# Shaping a nanobody against SdpR

An aspartate sits on a helix of our target, the transcriptional repressor SdpR from Myxococcales incertae sedis, just where the CDR2 and CDR3 loops of our starting nanobody meet. We will follow that nanobody through rounds of mutation, each made on the current lead and compared with it. All the structures and outcomes you will meet are computed, and none has been measured in a laboratory.

The target, possibly one domain of the full protein, is: MTVFKALGDATRVEIVALLAEAREPVCACDIEGHFELAQATVSHHLKILREAGVLASERRGTWIFYSLEPTALDRLNEFATLLDR

Our starting nanobody is: QVQLQESGGGLVQAGGSLRLSCTVSGRTSDDYVIGWFRQAAGKGREFVAAMSWSTSYAYHTDSVKGRFTISKDSAKNTMYLQMNSLKPEDTAVYYCAHLERPPRYSNEDNYDNWGQGTQVTVSS

Predicted starting complex, target first:
């Protein structure tokens, strides 16, 4: 799935925004704390973002932490540069 | 039974600082969230900030971001709300509240136990 398709959902945009603000990896459990959604629904969104290369994940014991992939931002900036006419 | 005790409120001039404390008792695990809410006279209660005890993840509402910092002291079972650059608009009764995961941290209806509140008054 492309970065643009992965960001075509309001919840996924919100996840990206909160991770950008945190500037450090955030536990999936705390990401869930931002939403009135089932855990499985949030996990599904995180999987979509990770598979699209938007997020990186790291297992720390029984917890999974997420952060932004720097290269995903570069791809969005490149696209925005092409549109700037 | 979870019990919460706020302290540290008071009167301060605009631009000043206060540190609120919330002492938690009656918990046997670290898997909970403490949230801070405030209620100005004649207004509804609004979310200020929360911290997940086990991960130390902190979340602040936009209007206090950069001015308020939430932290904890595990040895004292106490969570702190450091309030800097205070404005008259920050005048309110401040409450701490206990939340079991995973409900939304900013939704007051998800919190099951509340402290008695501490008055913060910011004069111009």
């Amino acid at each position: 799935m492309t970065v643009f398709k992965a960001l075509g959902d309001a919840t996924r945009v919100e996840i990206v925004a909160l991770l950008a603000e945190a500037r450090e990896p955030v536990c999936a459990c705390d990401i869930e704390g931002h939403f009135e959604l089932a855990q499985a629904t949030v996990s599904h969104h995180l999987k979509i973002l990770r598979e699209a290369g938007v997020l990186a994940s790291e297992r720390r014991g029984t917890w999974i932490f997420y952060s932004l992939e720097p290269t995903a931002l570069d791809r969005l900036n490149e696209f925005a540069t092409l549109l700037d006419r | 039974q979870v019990q919460l005790q706020e302290s540290g409120g008071g009167l301060v001039q605009a631009g000043g600082s206060l540190r609120l404390s919330c002492t938690v008792s009656g918990r046997t695990s670290d898997d909970y969230v403490i949230g801070w809410f405030r209620q100005a006279a004649g207004k509804g209660r609004e979310f200020v900030a929360a911290m997940s005890w086990s991960t130390s993840y902190a979340y602040h509402t936009d209007s206090v971001k950069g001015r308020f910092t939430i932290s904890k002291d595990s040895a004292k079972n106490t969570m702190y709300l450091q309030m800097n650059s205070l404005k008259p608009e920050d005048t309110a009764v401040y409450y701490c509240a206990h939340l079991e995961r995973p409900p939304r941290y900013s939704n007051e209806d998800n919190y099951d136990n509340w402290g008695q509140g501490t008055q913060v008054t910011v004069s111009s």

Numbering runs sequentially along each chain, with no antibody scheme.

At the outset, the binder's Ser52, Thr55 and Tyr105 hydrogen-bond to that aspartate, Asp30. The binder's Tyr57, Tyr59 and Arg104 gather around target His34, on the same helix. Further out, binder Asn107 and Asn110 hydrogen-bond to target Glu36, and framework Lys65 forms a salt bridge with target Glu21.

## Round 1: lysine in place of Asp112

We begin by reversing a charge in CDR3, at an aspartate with no steady target contact. The mutation is predicted to be harmless, and the lead stays as it is. Lysine finds no partner either, probably because the position is too far from the target.

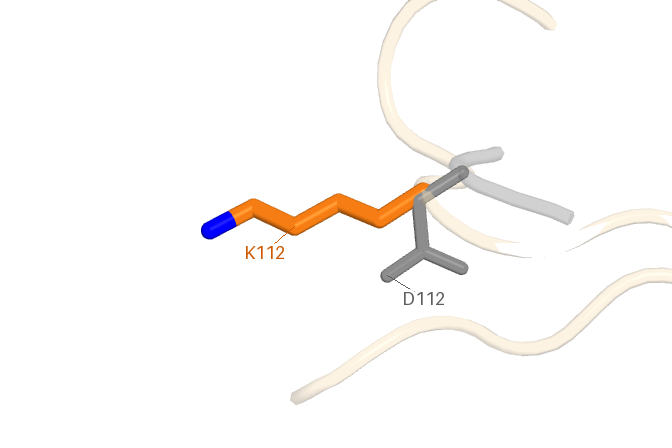
Lysine in place of Asp112, with the old side chain gray and the new one orange; target residues, blue in these close-ups, are too distant to appear. These views use one predicted model apiece and draw its polar contacts as dashes; a bond that most other predictions lack is treated as absent in the text.

## Round 2: asparagine in place of Leu99

Leu99, also in CDR3, has no lasting contact with the target. Making it polar brings a predicted gain, and this becomes the current lead. Asparagine does not engage the target either, so the contacts offer no explanation.

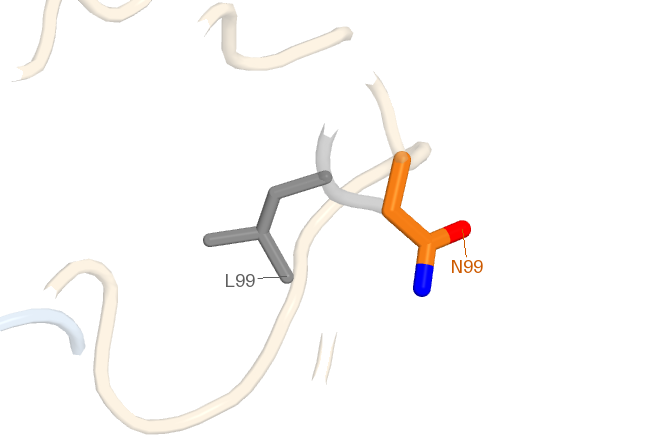
Asparagine in place of Leu99, with no target residue near enough to draw.

## Round 3: asparagine in place of Tyr59, tryptophan in place of Arg104, histidine in place of Asn110

Tyr59 rests against target His34, Arg104 lies along His34, Phe35 and Glu36, and Asn110 hydrogen-bonds to Glu36. Replacing them together gives a large predicted loss. The nanobody has no reliable placement now, perhaps because so much changes around one stretch of target, but we cannot single out a culprit.

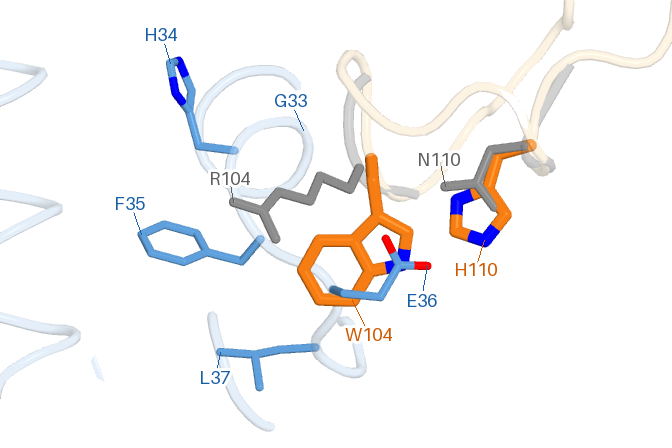
Tryptophan in place of Arg104 and histidine in place of Asn110, overlaid on the earlier pose beside target Gly33 through Leu37.

## Round 4: threonine in place of Tyr57

This CDR2 tyrosine lies against target Val26, Asp30 and His34, and hydrogen-bonds to the histidine. Threonine is predicted to be very harmful. No dependable pose emerges; although threonine has a hydroxyl, it is presumably too short to span the same surface.

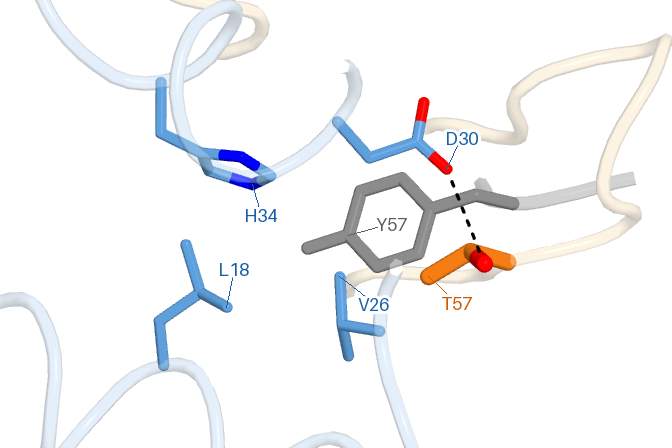
Threonine in place of Tyr57, near target Leu18, Val26, Asp30 and His34.

## Round 5: phenylalanine in place of Tyr57

Now we keep the ring that lies on target Val26, Asp30 and His34 and remove only its hydroxyl. Again the predicted loss is large, and the pose is uncertain. Taken with threonine, this suggests that the site favors a ring and a hydroxyl together, positioned to bond with His34.

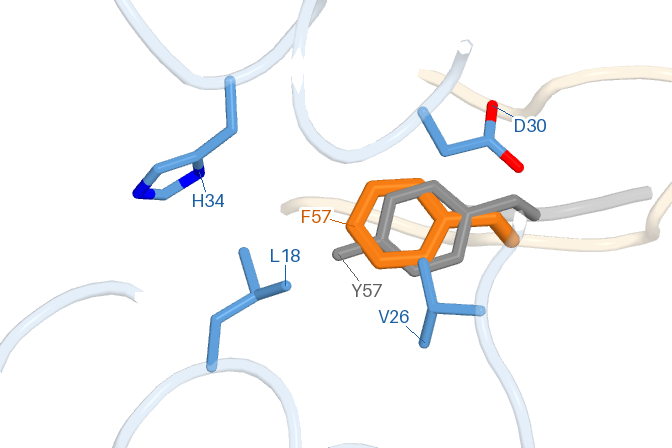
Phenylalanine in place of Tyr57, beside target Leu18, Val26, Asp30 and His34.

## Round 6: threonine in place of Arg104

Arg104 stretches across target His34, Phe35 and Glu36. Shortening it is predicted to be harmful. Threonine reaches only Glu36, and although binder Tyr105 picks up packing against Asp30, Tyr57 loses its packing on His34 and Asn110 its bond to Glu36. Arginine's length may help seat its neighbors.

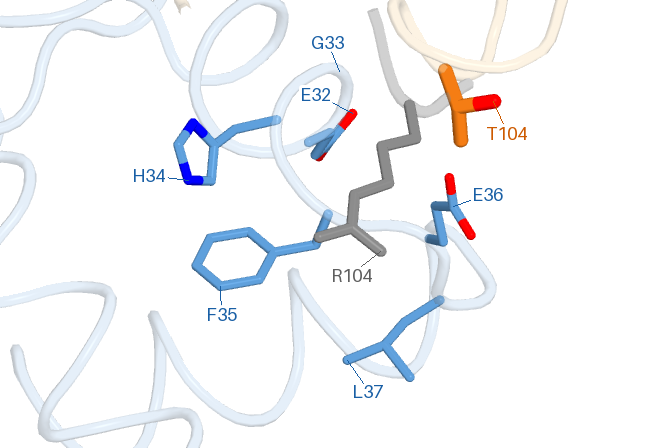
Threonine in place of Arg104, alongside target Glu32 through Leu37.

## Round 7: phenylalanine in place of Ser54

In the current lead, Ser54 of CDR2 touches Trp63, on a target strand. An aromatic ring here produces a predicted loss. Phenylalanine does meet the tryptophan, but binder Thr55 loses its own contact with it, so the bulk may be crowding out a neighbor.

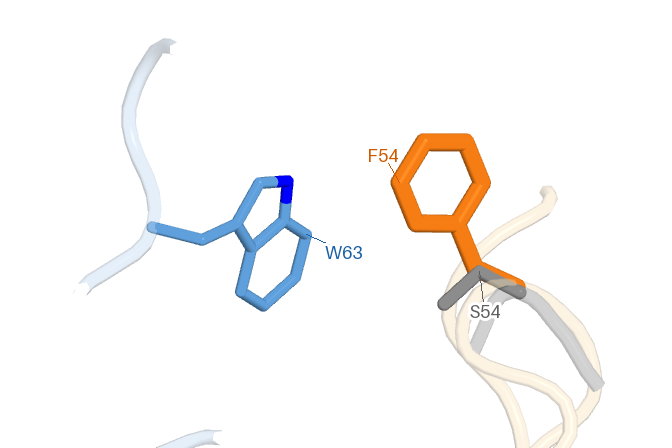
Phenylalanine in place of Ser54, next to target Trp63.

## Round 8: tyrosine in place of Pro103

Pro103 in CDR3 only grazes target Glu32, Gly33, Phe35 and Glu36. Tyrosine is predicted to be harmless, and we keep the existing lead. The ring settles against target Glu36 and Leu37, yet that extra contact apparently brings no net benefit.

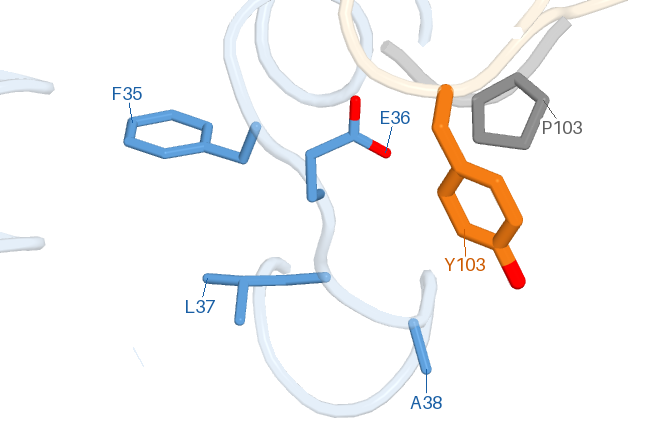
Tyrosine in place of Pro103, with target Phe35, Glu36, Leu37 and Ala38.

## Round 9: arginine in place of Ser52, tyrosine in place of Thr55, isoleucine in place of Arg104

Ser52 and Thr55 both hydrogen-bond to target Asp30, Thr55 also touches Trp63, and Arg104 covers His34 through Glu36. The combination suffers a large predicted loss and has no trustworthy pose. Big side chains may not fit where small hydroxyls meet Asp30, though losing Arg104 could also be responsible.

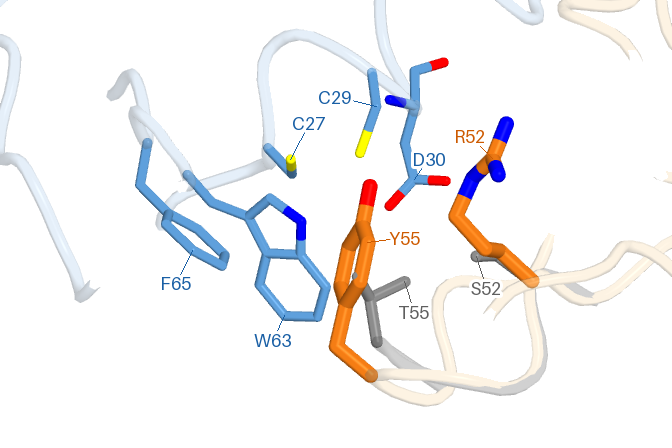
Arginine in place of Ser52 and tyrosine in place of Thr55, overlaid on the earlier pose near target Cys27, Cys29, Asp30, Trp63 and Phe65.

## Round 10: alanine in place of Ser54, phenylalanine in place of Tyr57, glycine in place of Pro103

Ser54 touches target Trp63, Tyr57 spans Val26, Asp30 and His34, and Pro103 skims the region around Gly33. Together these mutations are predicted to be harmful.

Alanine stays on Trp63, and glycine brushes Gly33. Phenylalanine now has a defined position against target Leu18, Val26 and Asp30, but no hold on His34. The binder's Ser52 and Asn110 also lose their bonds to Asp30 and Glu36. Round 5 makes the missing hydroxyl our likeliest suspect.

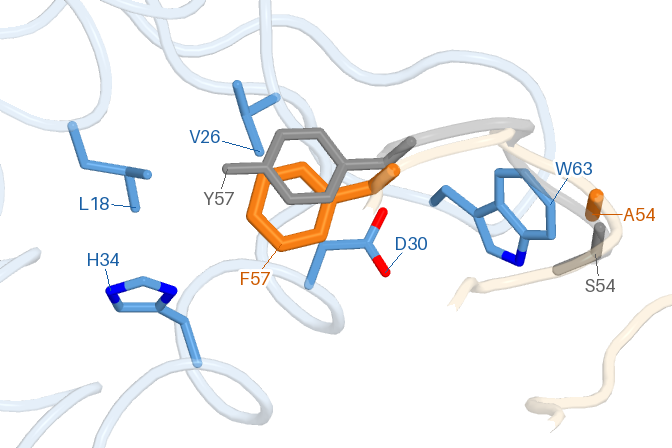
Alanine in place of Ser54 and phenylalanine in place of Tyr57, with target Leu18, Val26, Asp30, His34 and Trp63.

## Round 11: glycine in place of Pro103

Here we change only the proline, with its faint contacts to target Glu32, Gly33, Phe35 and Glu36. Glycine is predicted to be helpful and joins Asn99 in the current lead. It makes only glancing contact itself, so the benefit may come from backbone freedom that lets binder Arg104 and Tyr105 settle.

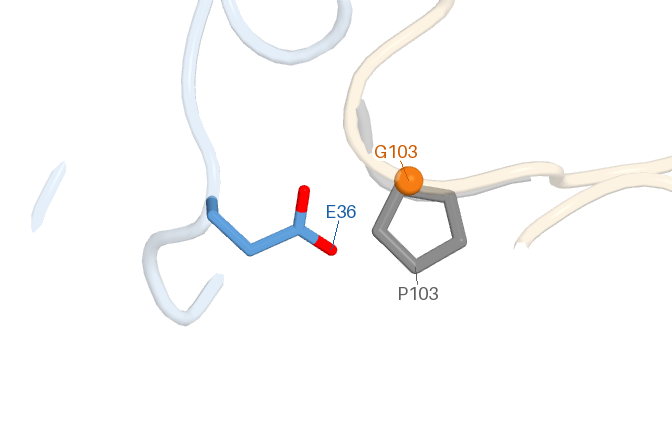
Glycine in place of Pro103, near target Glu36.

## Round 12: threonine in place of Ala58

Ala58 sits between the CDR2 tyrosines without steadily touching the target. The prediction is essentially unchanged, so the mutation is not kept. Threonine likewise finds no partner, which probably explains the indifference.

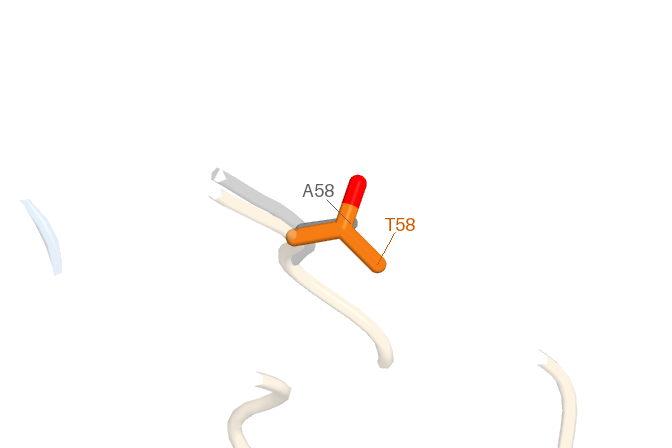
Threonine in place of Ala58, with no target residue close enough to show.

## Round 13: alanine in place of Ser54, threonine in place of Ala58, leucine in place of Asn99

Of these residues, only Ser54 contacts the target, at Trp63, and the leucine undoes round 2. The set yields a predicted gain, and all three mutations enter the current lead.

Alanine keeps the Trp63 contact, while positions 58 and 99 remain off the interface. The news is at binder Arg101, which now lies against target Cys29 and forms a salt bridge with Asp30. That plausibly accounts for the gain, but we cannot say which mutation brings it about.

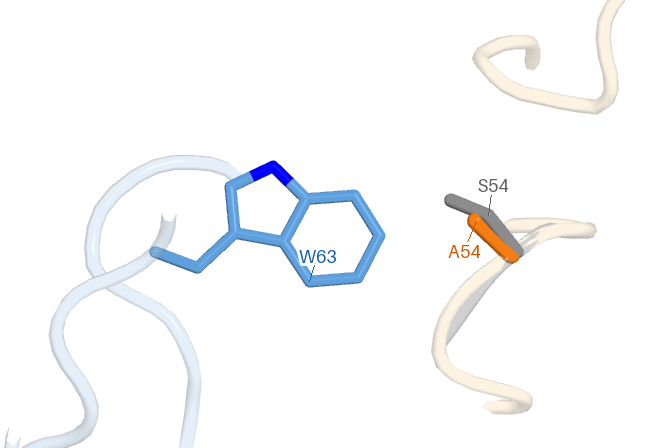
Alanine in place of Ser54, beside target Trp63.

## Round 14: serine in place of Arg101

This mutation replaces the CDR3 arginine that now engages target Cys29 and Asp30. The result is a large predicted loss. Short, uncharged serine makes no steady contact, which supports the idea that this lead depends on arginine's reach and charge.

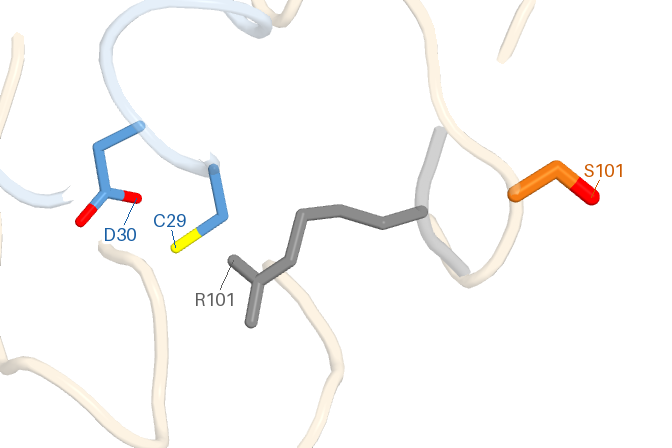
Serine in place of Arg101, with target Cys29 and Asp30.

## Round 15: arginine in place of Tyr59

Tyr59 leans on target His34. Arginine here is predicted to be very harmful. It still touches the histidine and even hydrogen-bonds to its backbone, but binder Tyr57 and Arg104 lose their packing on His34, and binder Lys65 its packing on Glu21. The tyrosine ring may be organizing the whole cluster.

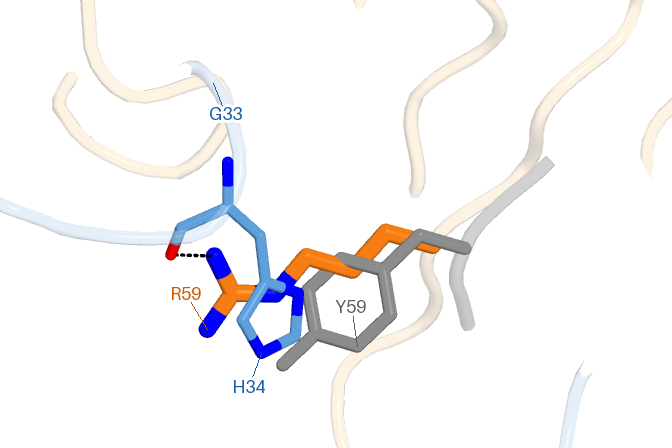
Arginine in place of Tyr59, near target Gly33 and His34.

## Round 16: lysine in place of Tyr105

Tyr105 hydrogen-bonds to target Asp30, lies over Asp30 and Gly33, and pairs backbone to backbone with Gly33. With lysine we see a predicted loss.

The Gly33 contacts survive, and binder Tyr59 and Arg104 gain bonds to the target backbone. But lysine does not engage Asp30, Arg101 loses its salt bridge there, and binder Lys65 no longer packs against Glu21. A second positive charge may sit poorly near Arg101, where a neutral hydroxyl fits.

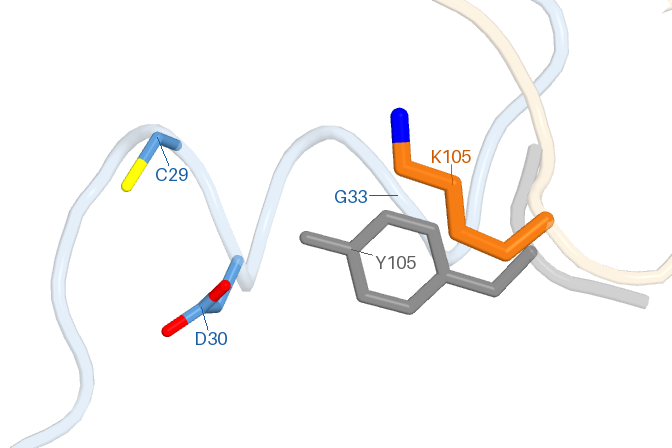
Lysine in place of Tyr105, with target Cys29, Asp30 and Gly33.

## Round 17: proline in place of Gly103

Gly103 just brushes target Gly33 in this lead. Restoring the original proline causes a large predicted loss. Proline skims Gly33, Phe35 and Glu36, and binder Lys65 loses its packing on Glu21. Such small shifts hardly explain the size of the effect, but its direction fits a preference for flexibility here.

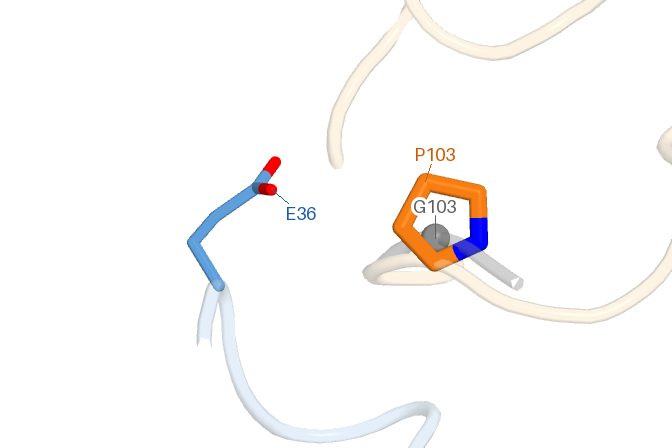
Proline in place of Gly103, near target Glu36.

## Round 18: methionine in place of Ala54, glycine in place of Arg101, lysine in place of Arg104

Ala54 touches target Trp63, Arg101 holds Cys29 and Asp30, and Arg104 covers His34 through Glu36 while bonding to the His34 backbone. The trio is predicted to be harmful.

Methionine keeps the Trp63 contact, and lysine covers the same stretch as arginine, with a backbone hydrogen bond involving Glu36 instead. Glycine has no steady contact. Given round 14, the missing salt bridge is the likely cost, although the mutations cannot be separated.

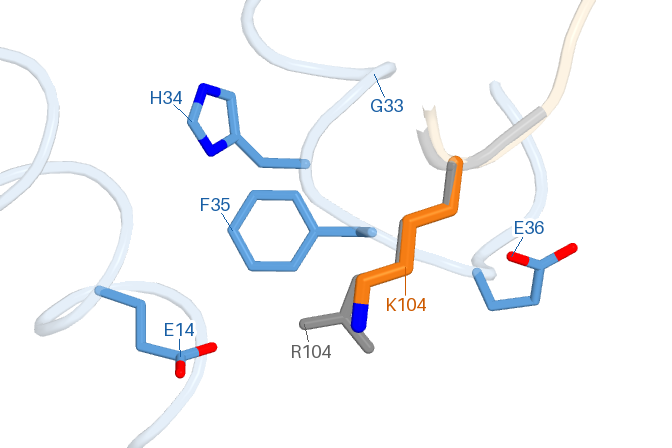
Lysine in place of Arg104, with target Glu14 and Gly33 through Glu36.

## Round 19: lysine in place of Tyr57, isoleucine in place of Arg101, arginine in place of Tyr105

All three original residues contact target Asp30, with Tyr57 also on Val26 and His34, Arg101 on Cys29, and Tyr105 on Gly33. The predicted loss is large.

Lysine retains only Asp30, and isoleucine scarcely reaches target Cys29 and Glu32. The new arginine keeps the Gly33 contacts, bonds to the Cys29 backbone and forms salt bridges with Asp30 and Glu32. Binder Tyr59, Pro102 and Gly103 also gain contacts, while Lys65 loses its packing on Glu21. These additions apparently cannot make up for the residues removed.

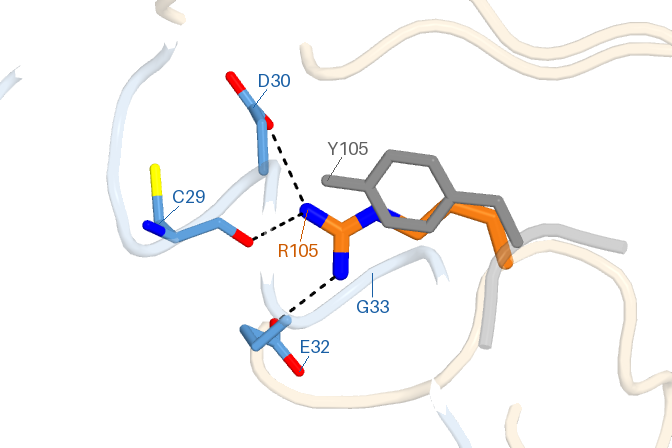
Arginine in place of Tyr105, with target Cys29, Asp30, Glu32 and Gly33.

## What this target wants from a binder

The best design is the lead from round 13: QVQLQESGGGLVQAGGSLRLSCTVSGRTSDDYVIGWFRQAAGKGREFVAAMSWATSYTYHTDSVKGRFTISKDSAKNTMYLQMNSLKPEDTAVYYCAHLERPGRYSNEDNYDNWGQGTQVTVSS

It carries alanine in place of Ser54, threonine in place of Ala58 and glycine in place of Pro103, with Leu99 restored. Its predicted gain over the start is large, though the modelled interface is only moderately certain.

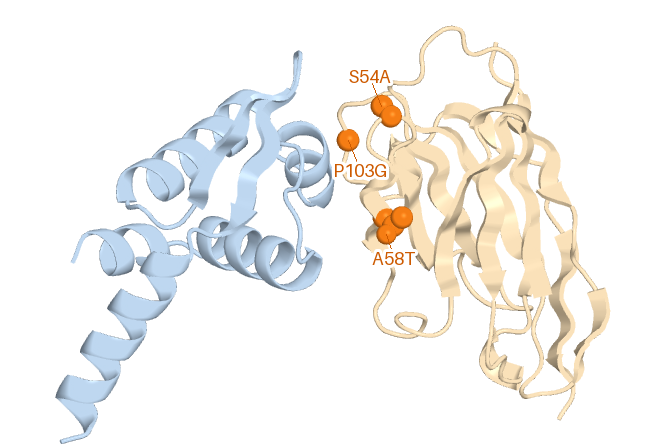
The final complex, with the target pale blue, the binder pale orange and the side chains that differ from the start as orange spheres.

The predictions favor a binder built around target Asp30 and His34. For Asp30, they favor tyrosine at binder position 105 and arginine at 101, alongside the small hydroxyls of Ser52 and Thr55, which were never changed alone. For His34, they favor tyrosines at 57 and 59, and a long side chain such as arginine at 104 that continues along Phe35 and Glu36. At the edges, the best design keeps binder Asn107 and Asn110 on Glu36, and binder Lys65 on Glu21.

They also favor a small residue at binder position 54, beside target Trp63, and a flexible glycine at 103. They argue against a bulky ring at 54, stripping the hydroxyl from Tyr57, shortening either interface arginine, or trading the interface tyrosines for positive charges, however inviting the acidic surface looks.